# A nanobody against a DUF4258 domain-containing protein from Frankiaceae

The target is a DUF4258 domain-containing protein from Frankiaceae, and the binder is a nanobody.

Target sequence: MHGGDGHYRPVSRPYVQRFSYRYTEHVFDKLQIIDIALGEFERLLGSGQVIEEAPGGLFVAKELVLVVEWLRPLHVVVAVDESRRQETLVTVYEPYPTEWSDGFRRRR

Starting nanobody sequence: EVQLQASGGGLVQAGGSLRLSCAASRSLYDFEELGWYRQAPGKQRELVASITIMDEINYPDSVKGRFAISRDNAENTVYLQMNSLKPEDTAVYYCNTRDHGGRDFWGQGTQVTVSS

The two are predicted to dock like this:
């Protein structure tokens, strides 16, 4: 890959868990701040929609997943590592309408 | 609170290179966007490079192809590699982070001076 710049693309597709999750300490801290139980978070993530995707490196891609069925909309960044057959939950946050439009699907 | 420490500036001849570093006091995953800005005397602060959590990178035309932004998430550090420096690149360079709630945090600037 010449150039080395990262790029993302808007997409619209159901999120599908393909591999086992790996959680970071950072994500657990974020779930505490958001005040959502892990089991509920996983259930809601399973109903999410991928709104952006980007290459994260060799055989690792990132997905930005929108979850709308909780009390407030959530964005979840997921790194998909096909070679290790793992999905890492990178972070979760509540998107702001000043930064996002179209029901939190499009960057302003 | 977020603390950002920029370093690596200095005096360099035209055509030379410098590498700027910005160490953050928190995980880079706390931020939607990371960036470098610069301000020359009498001018407005301008974007030099940015990178999002989704790895979208942006450069203005004035530096495209000469500058490269990168990050090290394990060390909570953002870099700016500046090559083929020109006298018009002379400015104070600032690192910036924007959290997922839209709040901006700024580092102290580091002076870059490019002599002809």
């Amino acid at each position: 890959m010449h150039g080395g710049d990262g790029h993302y693309r808007p997409v619209s597709r159901p999120y599908v868990q393909r591999f086992s999750y790996r959680y970071t300490e950072h994500v657990f801290d974020k779930l505490q701040i958001i005040d959502i139980a892990l089991g509920e978070f996983e259930r809601l993530l399973g109903s999410g929609q991928v709104i952006e995707e980007a290459p994260g490196g060799l055989f690792v891609a990132k997905e930005l997943v929108l979850v709308v069925e909780w009390l407030r909309p959530l964005h979840v960044v997921v790194a998909v590592d096909e070679s290790r057959r793992q999905e890492t939950l990178v972070t979760v946050y509540e998107p702001y309408p000043t930064e996002w439009s179209d029901g939190f699907r499009r960057r302003r | 609170e977020v603390q950002l420490q920029a370093s690596g500036g200095g005096l360099v001849q035209a055509g030379g290179s410098l590498r700027l570093s910005c160490a953050a006091s928190r995980s880079l995953y706390d931020f939607e966007e990371l960036g470098w800005y610069r301000q020359a005397p009498g001018k407005q602060r301008e974007l030099v490079a940015s990178i999002t959590i989704m790895d979208e990178i942006n450069y203005p035309d004035s530096v495209k192809g000469r500058f490269a932004i990168s990050r090290d998430n394990a060390e909570n550090t953002v870099y700016l590699q500046m090559n083929s420096l020109k006298p018009e690149d002379t400015a104070v360079y600032y690192c910036n982070t924007r959290d997922h709630g839209g709040r901006d945090f700024w580092g102290q600037g580091t002076q870059v001076t490019v002599s002809s």

Nothing here was measured in the laboratory; the structures and the effects on binding are all computed predictions. Residues are numbered sequentially along each chain.

1. The first mutant carried three swaps, D30L, M54H and I57Y. Asp30, in CDR1, made slight contact with the target's His26 and Lys30. Met54, in CDR2, lay against the target's Lys62, while Ile57, also in CDR2, had no lasting contact. Together the swaps were predicted to be very harmful, and the starting design remained the incumbent. The model gave no dependable placement for the mutant, so its new contacts can't be read. One likely factor is that Leu30 gave up a negative charge close to the positively charged Lys30.

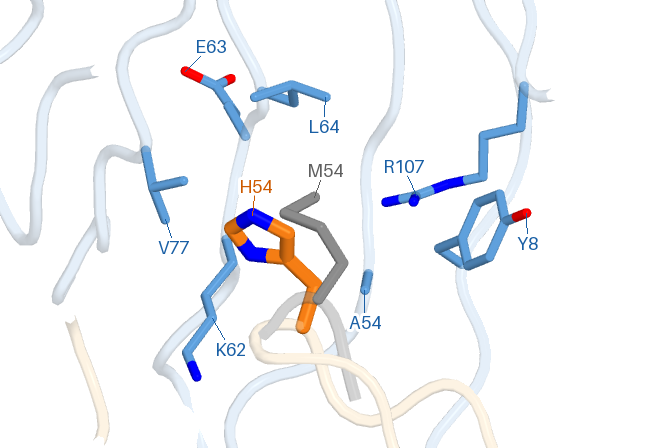
Binder swap M54H laid onto the earlier design's pose, with the old side chain in gray, the new one in orange and target residues including Tyr8, Lys62, Leu64 and Val77 in blue. The close-ups each come from a single predicted structure, whose polar contacts are dashed; only those that persist from model to model count as bonds in the text.

2. H100R and G102E both fell in CDR3. His100 had rested against the target's Tyr93, and Gly102 had no steady partner. This mutant was a poorer predicted binder than the starting design, which stayed in place. Its pose was too uncertain to show what Arg100 or Glu102 would touch. Arg100 lacks the aromatic ring that His100 had set against Tyr93, which may have counted against it, though the two swaps were not separated.

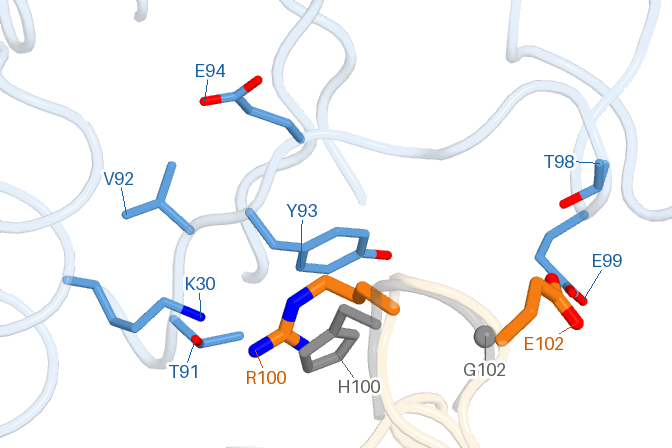
Binder swaps H100R and G102E laid onto the earlier design's pose, near target residues including Lys30, Tyr93, Glu94 and Glu99.

3. The next mutant paired D55Q in CDR2 with G101V in CDR3. Neither Asp55 nor Gly101 had a stable contact with the target in the incumbent. The pair was predicted to be harmful, and neither swap was kept. With no reliable pose for the mutant and no old contact to lose, the contacts don't explain the result.

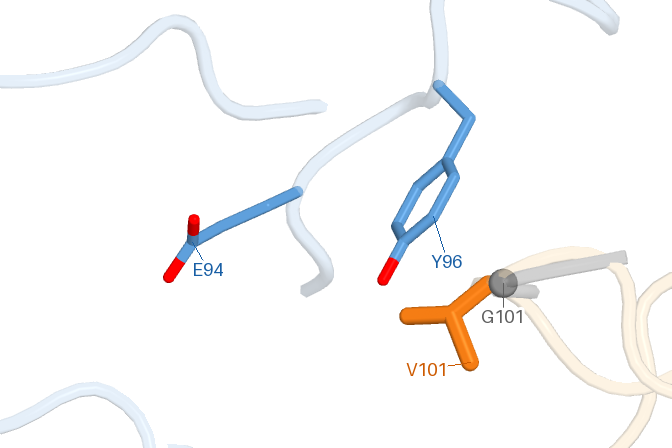
Binder swap G101V laid onto the earlier design's pose, near target residues Glu94 and Tyr96.

4. I53W changed CDR2 and H100K changed CDR3. Ile53 had no firm contact, whereas His100 was again the residue lying on the target's Tyr93. The result was a far poorer predicted binder, so the starting design was still the incumbent. No trustworthy interface emerged for Trp53 or Lys100. As with Arg100, Lys100 replaced a ring with a flexible charged chain beside Tyr93, a plausible cost, but the bulky Trp53 could equally have contributed.

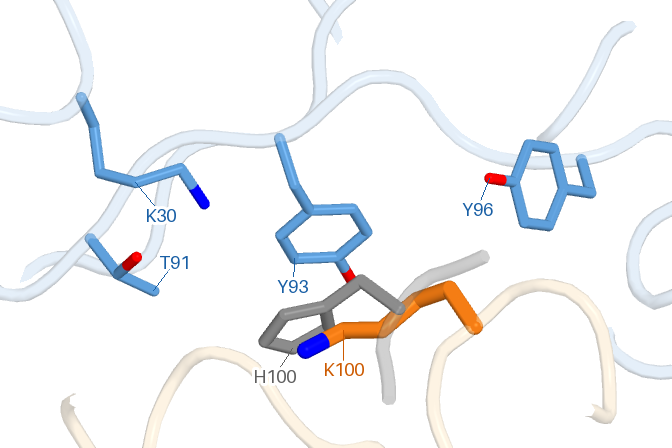
Binder swap H100K, with target residues Lys30, Thr91, Tyr93 and Tyr96.

5. E32W in CDR1 was joined by G101S in CDR3. Glu32 had formed a salt bridge with the target's Arg107, and Gly101 had touched nothing consistently. This mutant was a better predicted binder and became the incumbent, carrying both swaps forward. The pose shifted: Trp32 now lay against the target's Leu64, Tyr93, Trp100 and Arg107, Ser101 met Tyr96, and the unchanged Asp55 reached Lys62. A broad aromatic side chain probably suited the greasy and aromatic surface around Tyr93 and Trp100, though Ser101 may share the credit.

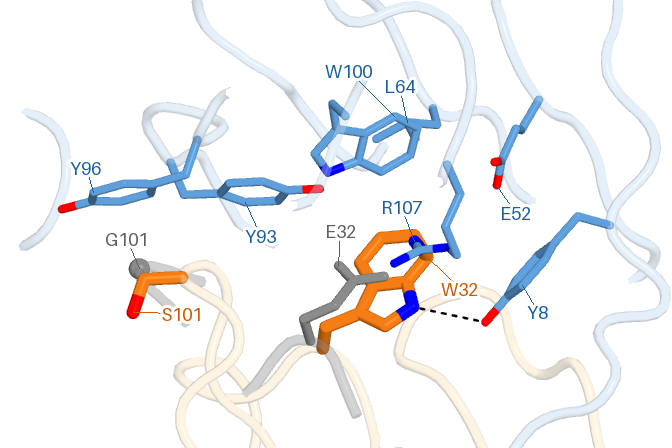
Binder swaps E32W and G101S, with target residues including Leu64, Tyr93, Tyr96, Trp100 and Arg107.

6. Three swaps followed: D55N in CDR2, with S101A and G102S in CDR3. In the new incumbent, Asp55 held a salt bridge with the target's Lys62, Ser101 sat against Tyr96, and Gly102 grazed Glu99. The combination was predicted to be very harmful, and all three swaps were dropped. The mutant's own contacts could not be modelled with any assurance. Each swap altered a residue near the target, and nothing in the contacts shows which one mattered.

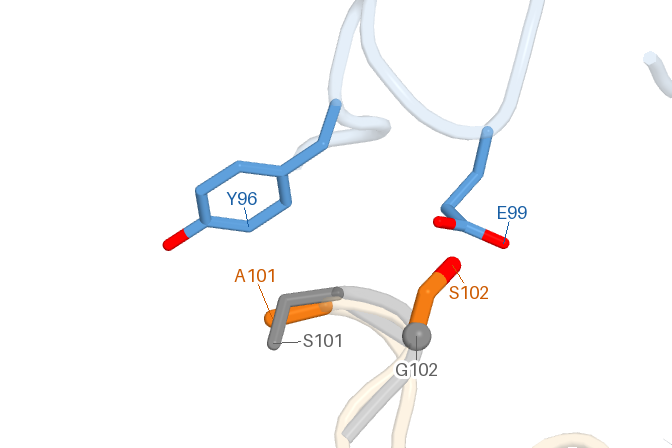
Binder swaps S101A and G102S laid onto the earlier design's pose, near target residues Tyr96 and Glu99.

7. Y29I in CDR1, S50A in CDR2 and G102E in CDR3 were then tested together. Tyr29 lay on the target's His26 and Val90, Ser50 had no settled contact, and Gly102 was just within reach of Glu99. This was a far poorer predicted binder, and the incumbent from the fifth mutant stood. Again the placement was too doubtful to interpret. Glu102 would bring a negative charge near the negatively charged Glu99, a possible contributor, but the effect of Ile29 can't be separated from it.

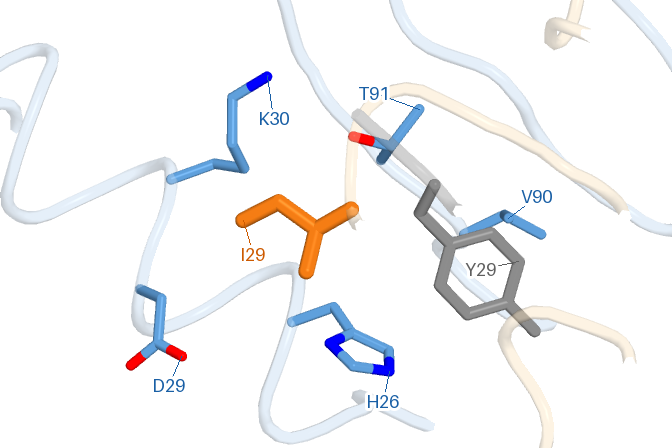
Binder swap Y29I, with target residues His26, Asp29, Lys30, Val90 and Thr91.

8. Y29R in CDR1 came with D55W and E56Y in CDR2. Tyr29 covered the target's His26 and Val90, Asp55 paired with Lys62, and Glu56 leaned on Tyr8. The three swaps were predicted to be very harmful, and none was retained. No credible set of new contacts was available. Arg29 would set a charged chain against the greasy Val90, which is a likely mismatch, although two other contact residues changed at the same time.

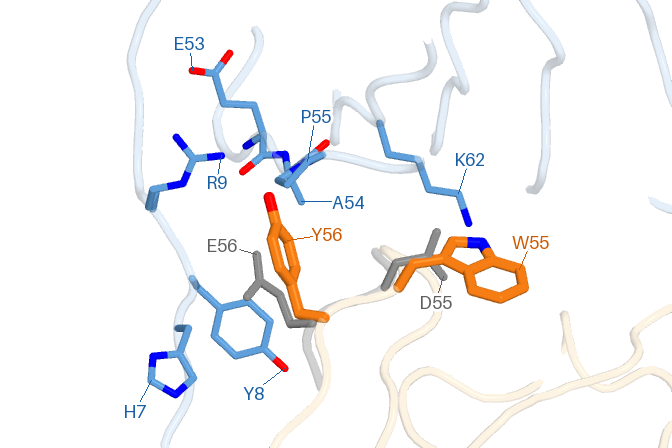
Binder swaps E56Y and D55W laid onto the earlier design's pose, near target residues including Tyr8, Glu53, Pro55 and Lys62.

9. Y29L and D55T revisited two of those positions. Tyr29 was still in contact with the target's His26 and Val90, and Asp55 still formed its salt bridge with Lys62. The mutant was a better predicted binder, and both swaps joined E32W and G101S in the new incumbent. Leu29 covered the same His26 and Val90, while Thr55 exchanged the salt bridge for a hydrogen bond to Lys62. A compact greasy side chain probably suited Val90, but the gain can't be assigned to either swap alone.

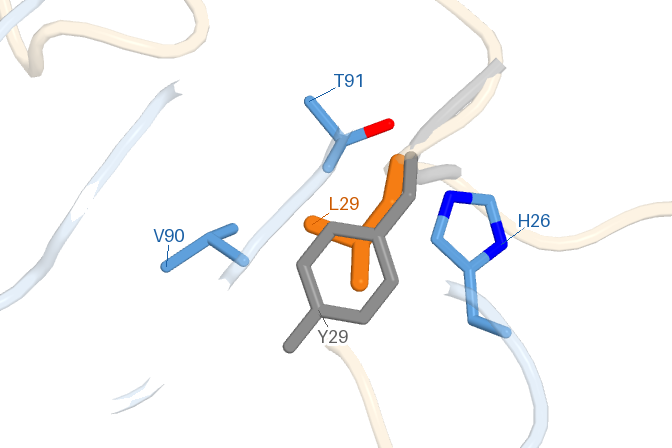
Binder swap Y29L, with target residues His26, Val90 and Thr91.

10. The next three swaps were S27R in CDR1, I57D in CDR2 and G102L in CDR3. All the old residues were at the fringe: Ser27 brushed the target's His26, Ile57 came near Asp5 and Gly6, and Gly102 skirted Glu99. Together the swaps made a far poorer predicted binder, and the incumbent was unchanged. The mutant's position on the target could not be pinned down. Such light contacts don't account for so large a loss.

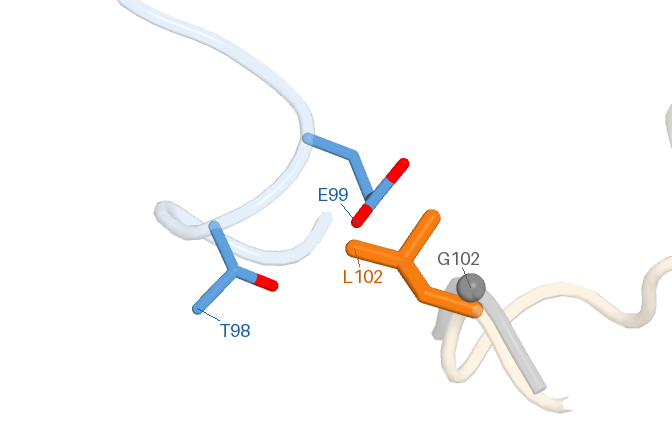
Binder swap G102L laid onto the earlier design's pose, near target residues Thr98 and Glu99.

11. This mutant combined W32D and E33R in CDR1 with R98K in CDR3. Trp32 had spread over the target's Leu64, Tyr93, Trp100 and Arg107, Glu33 had no durable contact, and Arg98 formed a salt bridge with Glu99. It was a better predicted binder, so all three swaps were carried forward. Asp32 made a salt bridge with Arg107, Lys98 kept the one with Glu99, and Arg33 gained no steady contact. Elsewhere, Met54 reached Tyr8, while Glu56 lost a salt bridge with Arg107. Opposite charges at Asp32 and Arg107 may have made up for the lost aromatic surface, but the three swaps were not tested apart.

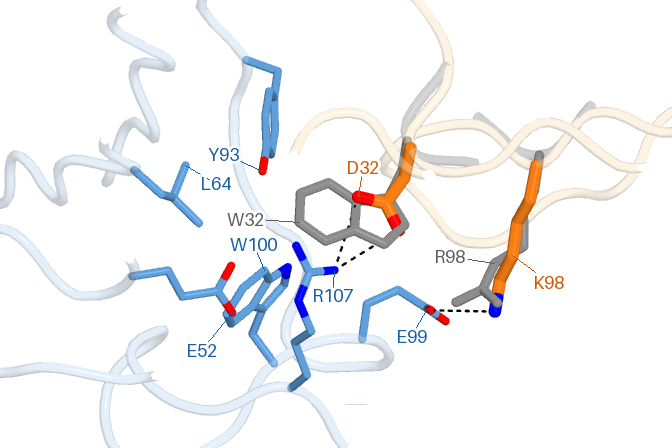
Binder swaps W32D and R98K, with target residues including Leu64, Tyr93, Glu99, Trp100 and Arg107.

12. L29F in CDR1 was combined with H100W and S101N in CDR3. Leu29 touched the target's His26 and Val90, His100 sat on Tyr93, and Ser101 lay beside Tyr96. The mutant was predicted to be harmful, and the incumbent held. Its pose was different. Trp100 covered the target's Val77, Val90, Thr91 and Tyr93 and made a backbone hydrogen bond to Tyr93. Asn101 met Tyr93, Tyr96 and Glu99, with side-chain hydrogen bonds to the backbone of Tyr96 and to the target's Trp100, and a backbone hydrogen bond to Arg107. Phe29, however, kept only His26. The larger side chains may have forced the change of pose, and the added contacts did not make up for it.

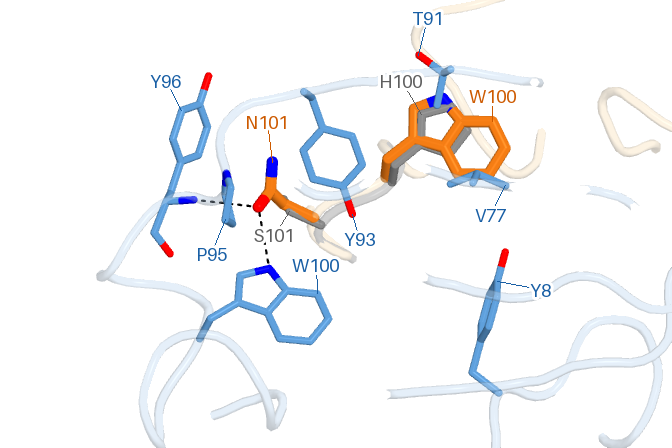
Binder swaps S101N and H100W, with the old binder laid onto the new pose and target residues including Val77, Tyr93, Tyr96 and Trp100.

13. I57E in CDR2 was paired with R103G in CDR3. Ile57 made only marginal contact with the target's Asp5, and Arg103 had no stable contact. The pair was predicted to be harmless, with no clear change either way, so the incumbent was kept. Neither Glu57 nor Gly103 found a steady partner. Thr52 came to rest on Arg107, but Arg33 also drew near that residue's like charge, and Thr55 lost its hydrogen bond to Lys62. These mixed changes are consistent with an even result.

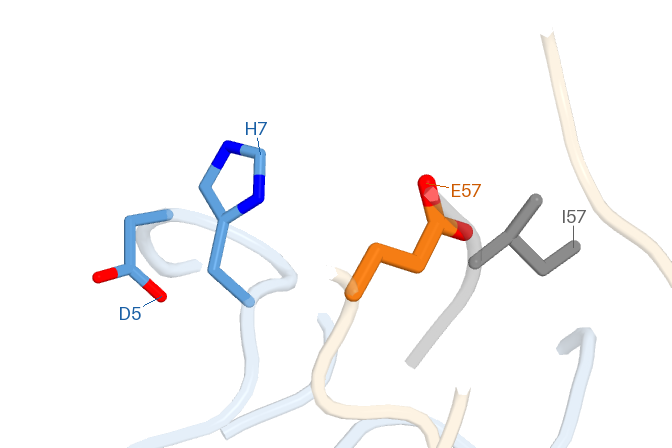
Binder swap I57E, with target residues Asp5 and His7.

14. I57E returned, this time with L34S in CDR1. Leu34 did not contact the target, and Ile57 had only its faint touch on Asp5. This was a poorer predicted binder, and neither swap was adopted. The pose differed, and neither Ser34 nor Glu57 held a target residue. Since I57E had been harmless beside R103G, suspicion falls on L34S: a polar side chain in place of a greasy one may have disturbed the loop from within. That remains an inference, because L34S was never tested alone.

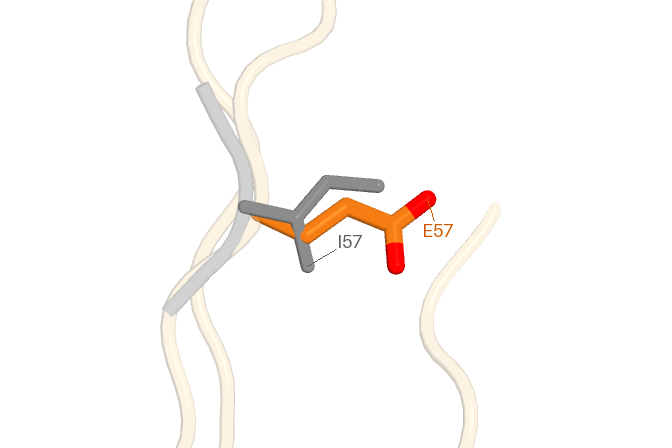
Binder swap I57E, with the old binder laid onto the new pose and no target residue close enough to be drawn.

15. I53L in CDR2 accompanied G102R in CDR3. Ile53 made a backbone hydrogen bond to the target's Lys62, and Gly102 lay at the edge of Glu99. The mutant was predicted to be very harmful, leaving the incumbent as it was. In a shifted pose, Leu53 moved onto Val90 in place of its hydrogen bond, and Arg102 pressed against Arg107. Thr55 lost its hydrogen bond to Lys62, and Lys98 its salt bridge with Glu99. Like charges at Arg102 and Arg107 probably contributed.

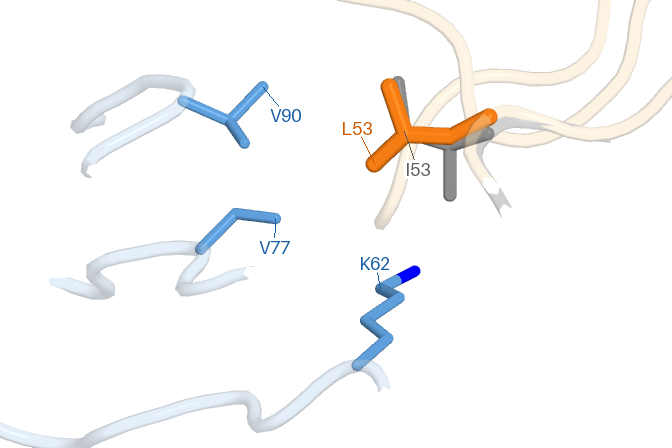
Binder swap I53L, with the old binder laid onto the new pose and target residues Lys62, Val77 and Val90.

16. T55G in CDR2 was tested with R103G in CDR3. Thr55 had its hydrogen bond to the target's Lys62, and Arg103 had no settled contact. This was a better predicted binder, and both swaps were taken into the incumbent. Gly55 and Gly103 made no lasting contacts of their own, but Thr52 now rested on Arg107. That gain is a modest explanation at best, since Thr52 had made the same contact in the harmless pairing of R103G with I57E.

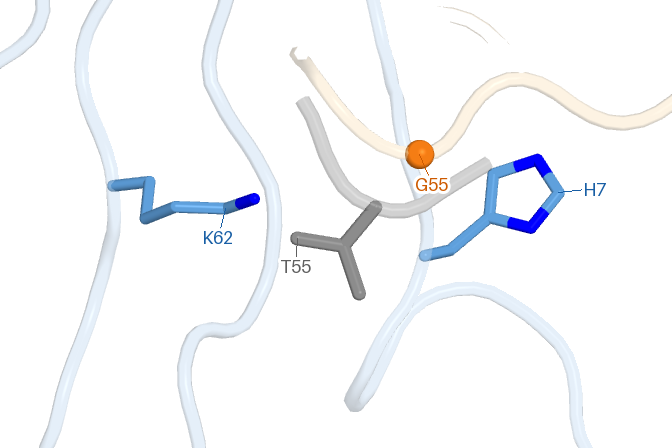
Binder swap T55G, with target residues His7 and Lys62.

The sixteenth mutant was the overall best, and a far better predicted binder than the starting design. It differs from the start by Y29L, E32D, E33R, D55G, R98K, G101S and R103G.

Final nanobody sequence: EVQLQASGGGLVQAGGSLRLSCAASRSLLDFDRLGWYRQAPGKQRELVASITIMGEINYPDSVKGRFAISRDNAENTVYLQMNSLKPEDTAVYYCNTKDHSGGDFWGQGTQVTVSS

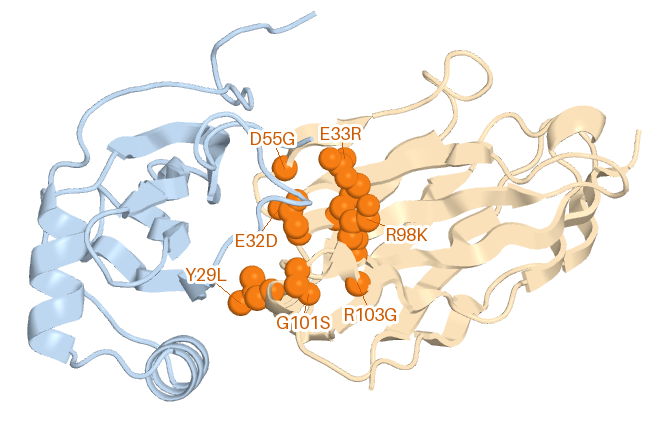
The whole final complex, with the target in pale blue, the binder in pale orange and the side chains that differ from the start as orange spheres.

What the predictions favor is a binder that meets both the greasy and the charged parts of this surface. In CDR1, position 29 calls for a compact greasy side chain on the target's His26 and Val90. Leucine served there, while isoleucine, arginine and phenylalanine all appeared in losing combinations. Asp30 is worth keeping for its salt bridge with the target's Lys30. Position 32 has two workable answers: tryptophan across Leu64, Tyr93 and Trp100, or an acid paired with Arg107, with aspartate in the final design.

In CDR2, Met54 is the broad greasy anchor, reaching Tyr8, Lys62, Leu64 and Val77 among others, and its one replacement, histidine, came in a losing set. Ile53 holds Lys62 through its backbone, and both tryptophan and leucine there accompanied large losses. Position 55 does not need its own grip on Lys62, since threonine and then glycine came with gains.

In CDR3, a basic residue at 98 pairs with Glu99, and His100 belongs on Tyr93; arginine, lysine and tryptophan at 100 all came with losses. Small, polar Ser101 suits the place beside Tyr96, where valine, alanine and asparagine fared worse in company. Gly102 is best left alone, as every replacement sat in a losing combination.

Above all, the predictions caution against setting like charges together, such as an arginine at 102 near Arg107, and against bulk that displaces the pose. Arg33 still lies near Arg107 in the final design, and Arg26 near Lys30, so those are possible weak points. Most of these swaps were tested in company, so each lesson about a single position remains provisional.